User: The target is an ArsR family transcriptional regulator from a Candidatus Bathyarchaeota archaeon.

Target sequence: MLKILFGDNALTKILDFFLENRFWDYTKTDVAREAEVSRVQLYRVWPILEKLRIVKPSRKIGATVLYKANTESPIFKKLSELALEIASKAHEETIKEEEKVAVPVEA

Starting nanobody, numbered sequentially along the chain: QVQLQESGGGLVQAGGSLRLSCAASGSIFIILETGWYRQAPGKQRELVAAINSRGRTKYANSVKGRFTISRDNAANTVYLQMNSLKPEDTAVYYCNVAGYSDDGDEFEYWGQGTQVTVSS

Here is the predicted structure of the unmutated complex.
Amino acid sequence: MLKILFGDNALTKILDFFLENRFWDYTKTDVAREAEVSRVQLYRVWPILEKLRIVKPSRKIGATVLYKANTESPIFKKLSELALEIASKAHEETIKEEEKVAVPVEA
Amino acid sequence: QVQLQESGGGLVQAGGSLRLSCAASGSIFIILETGWYRQAPGKQRELVAAINSRGRTKYANSVKGRFTISRDNAANTVYLQMNSLKPEDTAVYYCNVAGYSDDGDEFEYWGQGTQVTVSS
């Protein structure tokens, strides 16, 4: 997860959301709700996501545009690789903690 | 290399239930998202349900309350429990799995498709 390295903020919440939710498309309102960010913060961050091609329009319902993760974007792919490495390292630390609890220790 | 094995389809009467399974095997570090799509004859494939690695689920409006997606991460298997089936649920159902291999490569694979037929 990107938030582990870069902090728990609106940008990392939205990036992690799209890294983990690739199949469905969403309105901006849905993204704000699902990523647990305010609408104001989402609208501030959103231009960055579009500029870097991290998200793409998927379809339009009336005047509302739905967006999804742009998994073909080189920047998205690099973010995905980084998130994978972070998650792999965090998983290693969780396994070490469980092994300390589960394995008897002799002095 | 990732292989998908789908099962659980078949013929059922309206109001009945089916449980679809999709087991993924091979070089899998993590499955980030998996889901079920369906395609009826002459129609485009549509996403029915999806579940991510944290257990967050999404459903098409036409199946909410009747279908439940779940996953067993230890077995790399996703399930679709389909209750209160209707004739309009008749379609070929496809499992789709996206994630990372042990080598750090992204993958996305589709199952072969499983026919679900709901008779009235």

Model: Every structure and binding outcome here comes from prediction, and nothing has been measured.

User: The first mutant is Lys58→Leu, in the binder's CDR2. The lysine rests against the target's Trp24 and forms a salt bridge with its Glu34. What happens?

Model: This is predicted to weaken binding, and the mutant has no reliable pose from which to read contacts. A long, flexible side chain with a charged tip probably suits this aromatic and acidic patch better than a shorter, branched hydrocarbon. The starting sequence remains the working design.

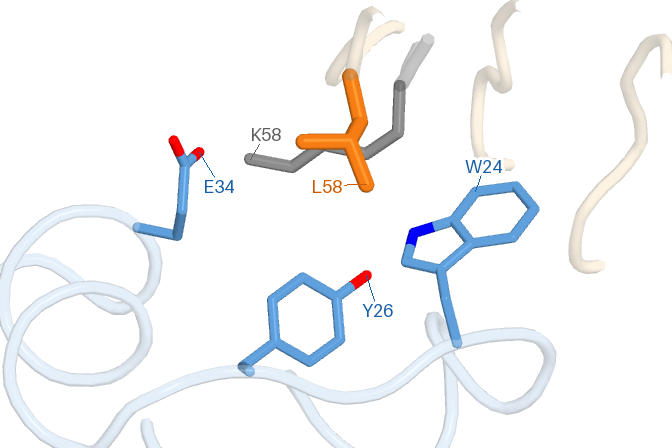
Lys58→Leu near the target's Trp24, Tyr26 and Glu34, with the old side chain gray, the new one orange and target residues blue. Only one of the repeated predictions is pictured each time, with dashes for its possible hydrogen bonds; the text follows the consensus of the predictions, so the two can differ.

User: Nearby, the binder's Arg56 lies against the same Glu34 and pairs with its charge. What about Arg56→His?

Model: Predicted binding is essentially unchanged, so arginine stays. Histidine makes a hydrogen bond to Glu34, which suggests that a full positive charge is dispensable at this position.

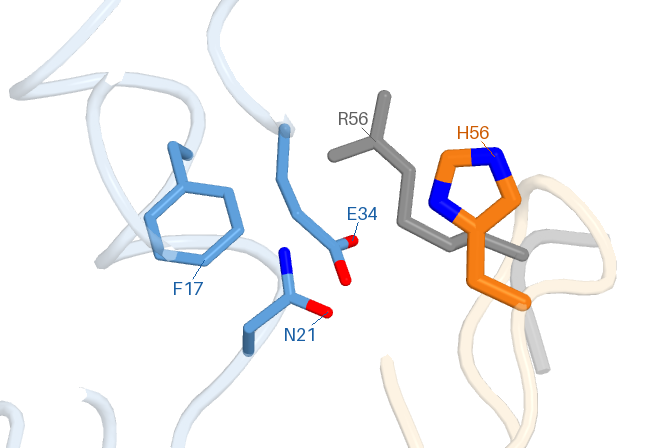
Arg56→His beside the target's Phe17, Asn21 and Glu34.

User: Tyr59, also in CDR2, only grazes the target's Trp24. How does Tyr59→Ala fare?

Model: It comes out level in the prediction and is not kept. Alanine grazes Trp24 too, so the tyrosine ring seems to add little to the interface.

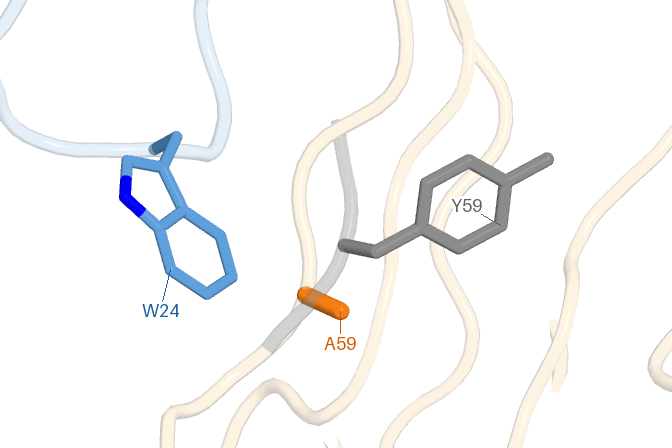
Tyr59→Ala beside the target's Trp24.

User: In CDR1, Ile30 has no consistent contact with the target. What does Ile30→Pro do?

Model: The modelled interface deteriorates, leaving the binder without a dependable placement. No lost contact of the isoleucine explains this. Proline restricts the backbone and may distort the loop carrying the binder's Phe29, which lies against Leu84 and Ser88 on a target helix.

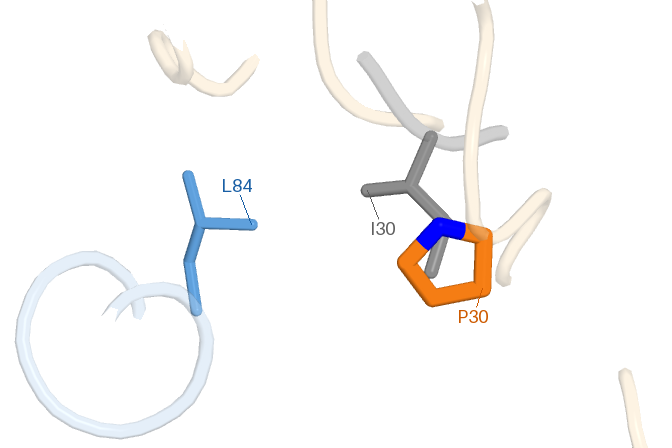
Ile30→Pro near the target's Leu84.

User: Tyr100 in CDR3 sits against Ser80 and Leu84 of that helix, and hydrogen-bonds to both the side chain and backbone of Ser80. And Tyr100→Arg?

Model: That mutant comes out behind in the prediction, with a pose too uncertain to interpret. Arginine can donate hydrogen bonds, but its flexible, charged side chain is probably a poor substitute for an aromatic ring against the leucine.

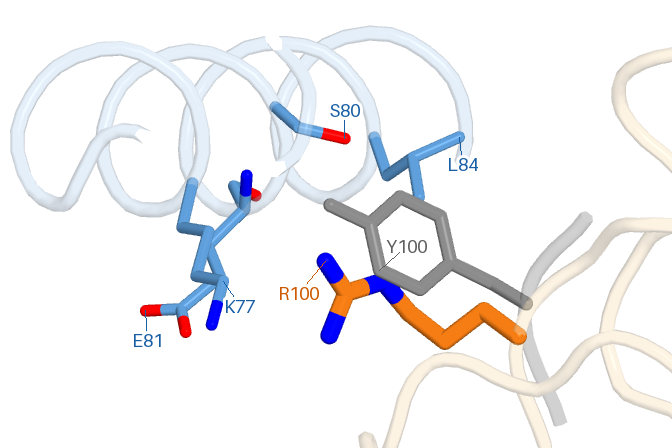
Tyr100→Arg among the target's Lys77, Ser80, Glu81 and Leu84.

User: Glu108→Lys reverses a charge in CDR3, where the glutamate just brushes the target's Phe23. What is the result?

Model: Predicted binding is stronger, and this mutant becomes the working design. Lysine also just brushes Phe23. Elsewhere, the binder's Lys58 loses its salt bridge to Glu34, Tyr100 its hydrogen bond to the Ser80 backbone, and Glu106 its hydrogen bond to Ser80. The contacts therefore don't explain the gain, though one possibility is that lysine eases repulsion within an acidic CDR3.

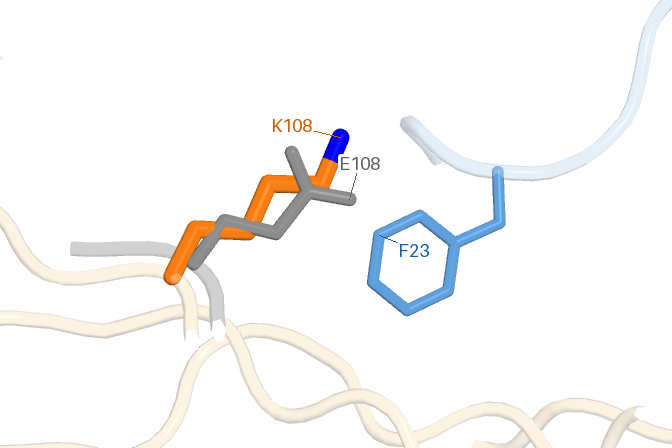
Glu108→Lys beside the target's Phe23.

User: Now take Ile30→Met together with Arg56→Tyr. In this working design, Ile30 lightly touches the target's Leu84, and Arg56 skims its Phe17, Asn21 and Glu34.

Model: The pair makes little difference to predicted binding, and neither replacement is carried forward. Met30 has only glancing contact with the target's Met1 and Ala87, and Tyr56 with Glu34 and Glu36. The binder's Phe29 gains contact with Ala87 and His91, and Lys58 pairs with the target's Asp30. Both replaced positions look tolerant, although opposing effects could be cancelling.

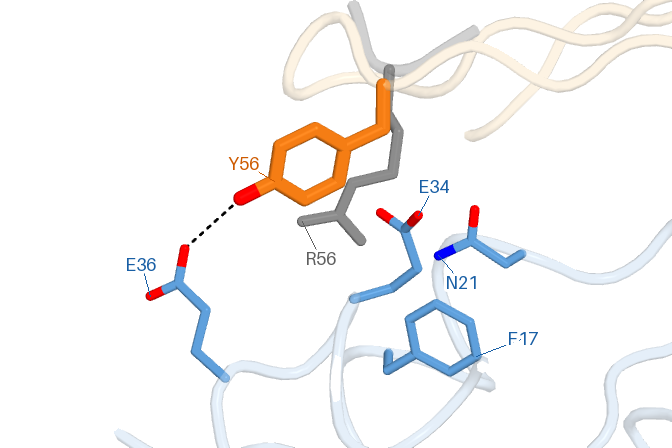
Arg56→Tyr near the target's Phe17, Asn21, Glu34 and Glu36.

User: The binder's Tyr100 still hydrogen-bonds to Ser80 and lies against Ser80 and Leu84. How does Tyr100→Ile do?

Model: It falls far behind in the prediction. Isoleucine keeps the contact with Leu84 but loses those with Ser80, and the return of the hydrogen bond from the binder's Glu106 to Ser80 does not compensate. A short, branched side chain probably covers too little of the helix.

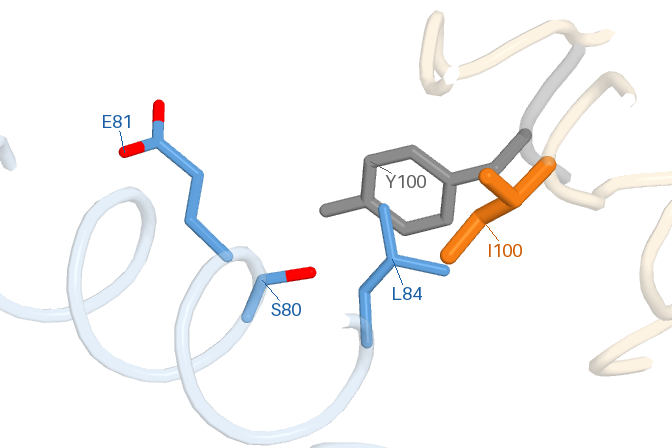
Tyr100→Ile beside the target's Ser80, Glu81 and Leu84.

User: What if that same tyrosine, against Ser80 and Leu84, undergoes Tyr100→Leu?

Model: Predicted binding is weaker, though less severely than with isoleucine. Leucine likewise rests only on Leu84. Contacts appear elsewhere, including the binder's Phe29 with Ala87 and its Leu32 with Met1, but hydrophobic character alone seems insufficient at position 100.

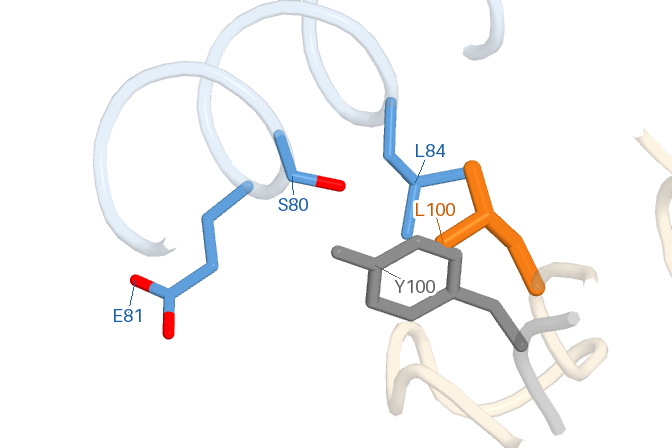
Tyr100→Leu beside the target's Ser80, Glu81 and Leu84.

User: And Tyr100→Trp, again starting from the tyrosine on Ser80 and Leu84?

Model: The modelled interface improves greatly, and Trp100 joins Lys108 in the working design. Tryptophan gives up the hydrogen bond to Ser80 but lies across both Ala83 and Leu84. The binder's Phe29 also reaches Ala87 and His91, and Glu106 bonds to Ser80. Taken with arginine, isoleucine and leucine, this suggests that the helix favors a broad aromatic surface and does not need tyrosine's hydroxyl.

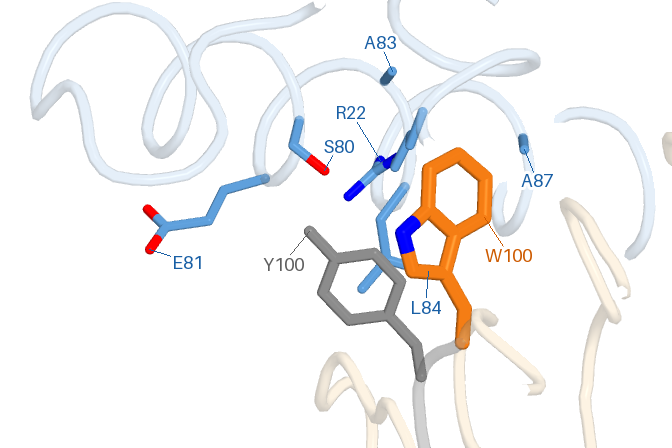
Tyr100→Trp among the target's Arg22, Ser80, Glu81, Ala83, Leu84 and Ala87.

User: What about Asp105→Arg with Phe107→Asp, both in CDR3? Asp105 grazes the target's Leu84, and Phe107 makes no lasting target contact.

Model: Together they are predicted to weaken binding sharply. Neither new residue holds a contact with the target, and the binder's Phe29 loses Ala87. A disturbed CDR3 conformation is plausible, but this mutant cannot show which replacement is responsible.

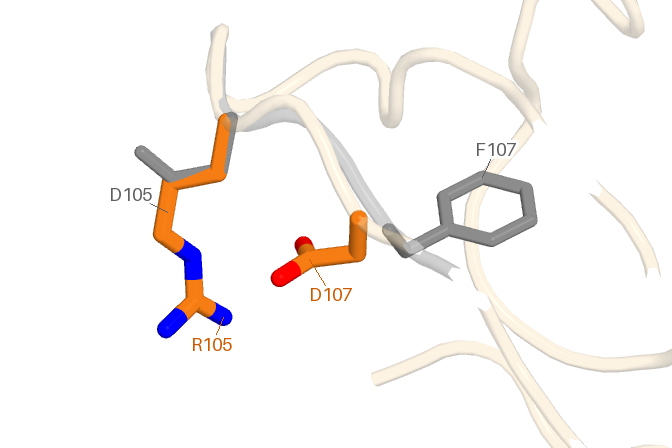
Asp105→Arg and Phe107→Asp, with no target residue close enough to be drawn.

User: Gly104, in the same loop, is also in faint contact with Leu84. What follows from Gly104→Tyr?

Model: The mutant comes out behind in the prediction. The added ring finds no stable contact with the target. Glycine permits backbone angles that other residues adopt poorly, so the loop may need it to turn properly.

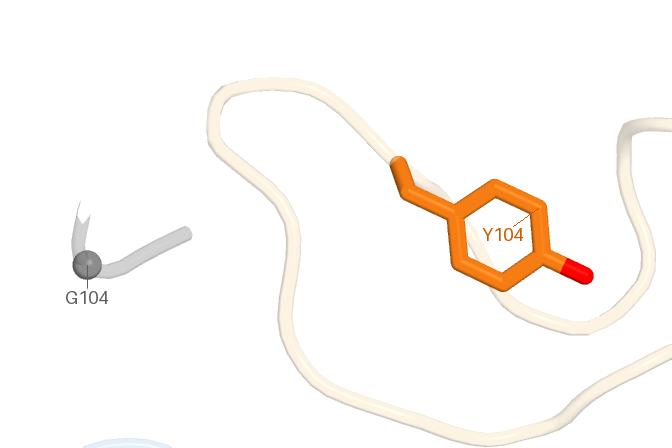
Gly104→Tyr with the old binder laid onto the new pose and no target residue near enough to be drawn.

User: How does Phe107→Asp behave alone, given that the phenylalanine has no consistent target contact?

Model: Predicted binding is much weaker. Aspartate makes no lasting contact either, but the binder shifts: its Phe29 loses Leu84, Ala87 and Ser88, while its Ala98 meets the target's Arg22. Phe107 probably supports the shape of CDR3 from within the nanobody. This replacement could account for the double mutant's decline, and the separate effect of Asp105→Arg remains unknown.

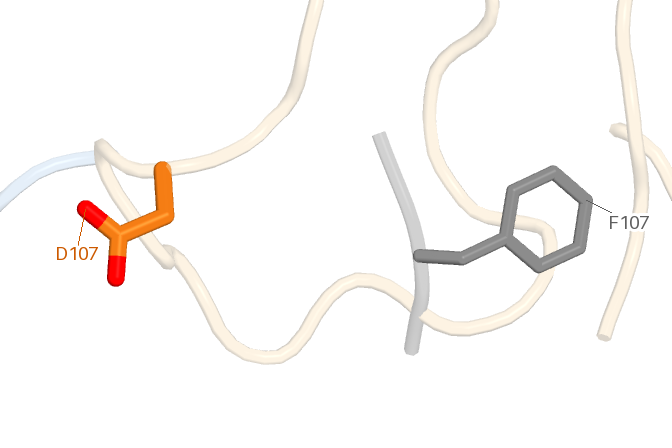
Phe107→Asp with the old binder laid onto the new pose and no target residue near enough to be drawn.

User: Back in CDR2, Tyr59 still just skims the target's Trp24. What does Tyr59→Met give?

Model: The prediction shows no appreciable change, so tyrosine stays. Methionine touches Trp24 just as lightly, and the binder's Arg56 loses a hydrogen bond to the Glu34 backbone. As with alanine, the side chain at position 59 appears to matter little.

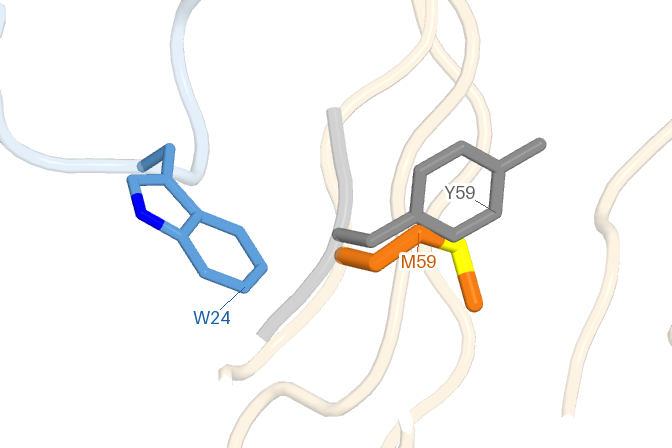
Tyr59→Met beside the target's Trp24.

User: Glu33 in CDR1 nestles against the target's Asn21 and Phe23 and hydrogen-bonds to the backbone of Arg22 and Phe23. What about Glu33→His?

Model: The modelled interface deteriorates badly, and no trustworthy pose emerges. A carboxylate is well suited to accepting hydrogen bonds from neighboring backbone NH groups. Histidine's ring probably cannot reproduce that arrangement against this target loop.

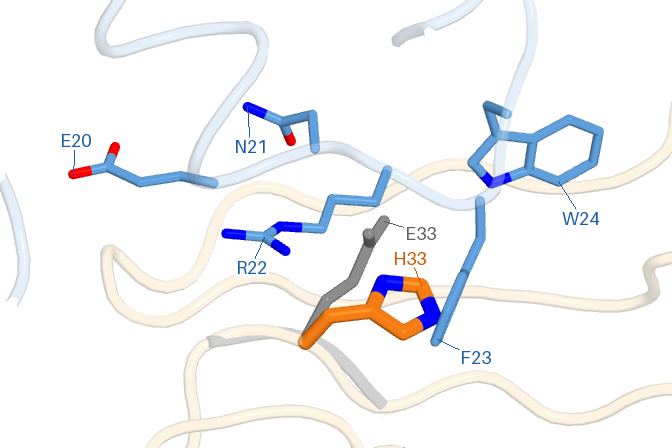
Glu33→His laid onto the earlier design's pose, near the target's Glu20, Asn21, Arg22, Phe23 and Trp24.

User: Consider Arg56→Ser with Ala98→Leu. Arg56 currently lies against the target's Glu34, with a salt bridge and a hydrogen bond to its backbone, while Ala98 in CDR3 touches Phe23.

Model: This combination is predicted to strengthen binding, and both replacements enter the working design. Ser56 hydrogen-bonds to Glu34, and Leu98 rests against Arg22 as well as Phe23. Leucine may fill space that alanine leaves open, while serine preserves a polar link. Neither is tested alone, so the credit belongs to the pair.

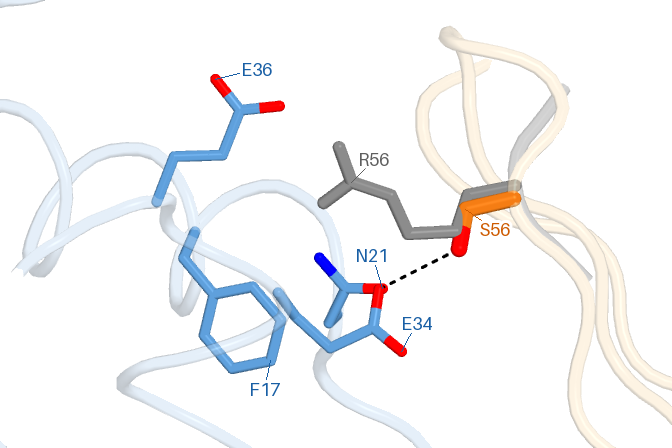
Arg56→Ser near the target's Phe17, Asn21, Glu34 and Glu36.

User: Which design is best overall?

Model: The one carrying Arg56→Ser, Ala98→Leu, Tyr100→Trp and Glu108→Lys. Its predicted binding is far stronger than the starting nanobody's, and its interface is modelled with confidence.

Final sequence: QVQLQESGGGLVQAGGSLRLSCAASGSIFIILETGWYRQAPGKQRELVAAINSRGSTKYANSVKGRFTISRDNAANTVYLQMNSLKPEDTAVYYCNVLGWSDDGDEFKYWGQGTQVTVSS

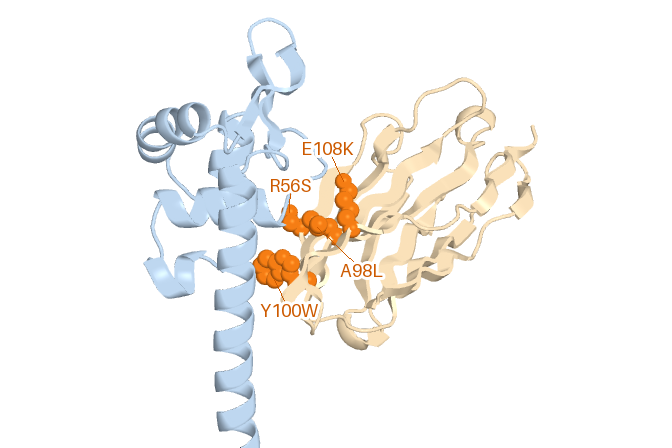
The whole final complex, with the target pale blue, the binder pale orange and side chains that differ from the start as orange spheres.

User: So what does this target want from a binder?

Model: The predictions favor a binder that covers two surfaces. On the target's helix from Ser80 to His91, they favor large aromatic side chains. The binder's Trp100 covers Ala83 and Leu84 and reaches Met1, while Phe29, never itself replaced, spans Leu84, Ala87, Ser88 and His91.

On the target's loop from Asn21 to Tyr26, they favor precise hydrogen bonds surrounded by close packing. The binder's Glu33 engages the backbone of Arg22 and Phe23, Asn52 bonds to Asn21, and Glu106 pairs with Arg22 while also bonding to Ser80. Leu47, Asn96 and Leu98 gather around Phe23, and Leu47, Ala50 and the long side chain of Lys58 meet Trp24. At the acidic edge, Arg54 pairs with the target's Glu20, and a small hydrogen-bond donor at position 56 appears sufficient for Glu34. Position 59 is tolerant, and lysine is favored over glutamate at 108 for reasons the contacts leave unclear.

The predictions argue against arginine or branched aliphatic residues at binder position 100, histidine at 33 and leucine at 58. They also disfavor proline at 30, tyrosine at 104 and aspartate at 107, positions that have little contact with the target but probably keep the binding loops in shape.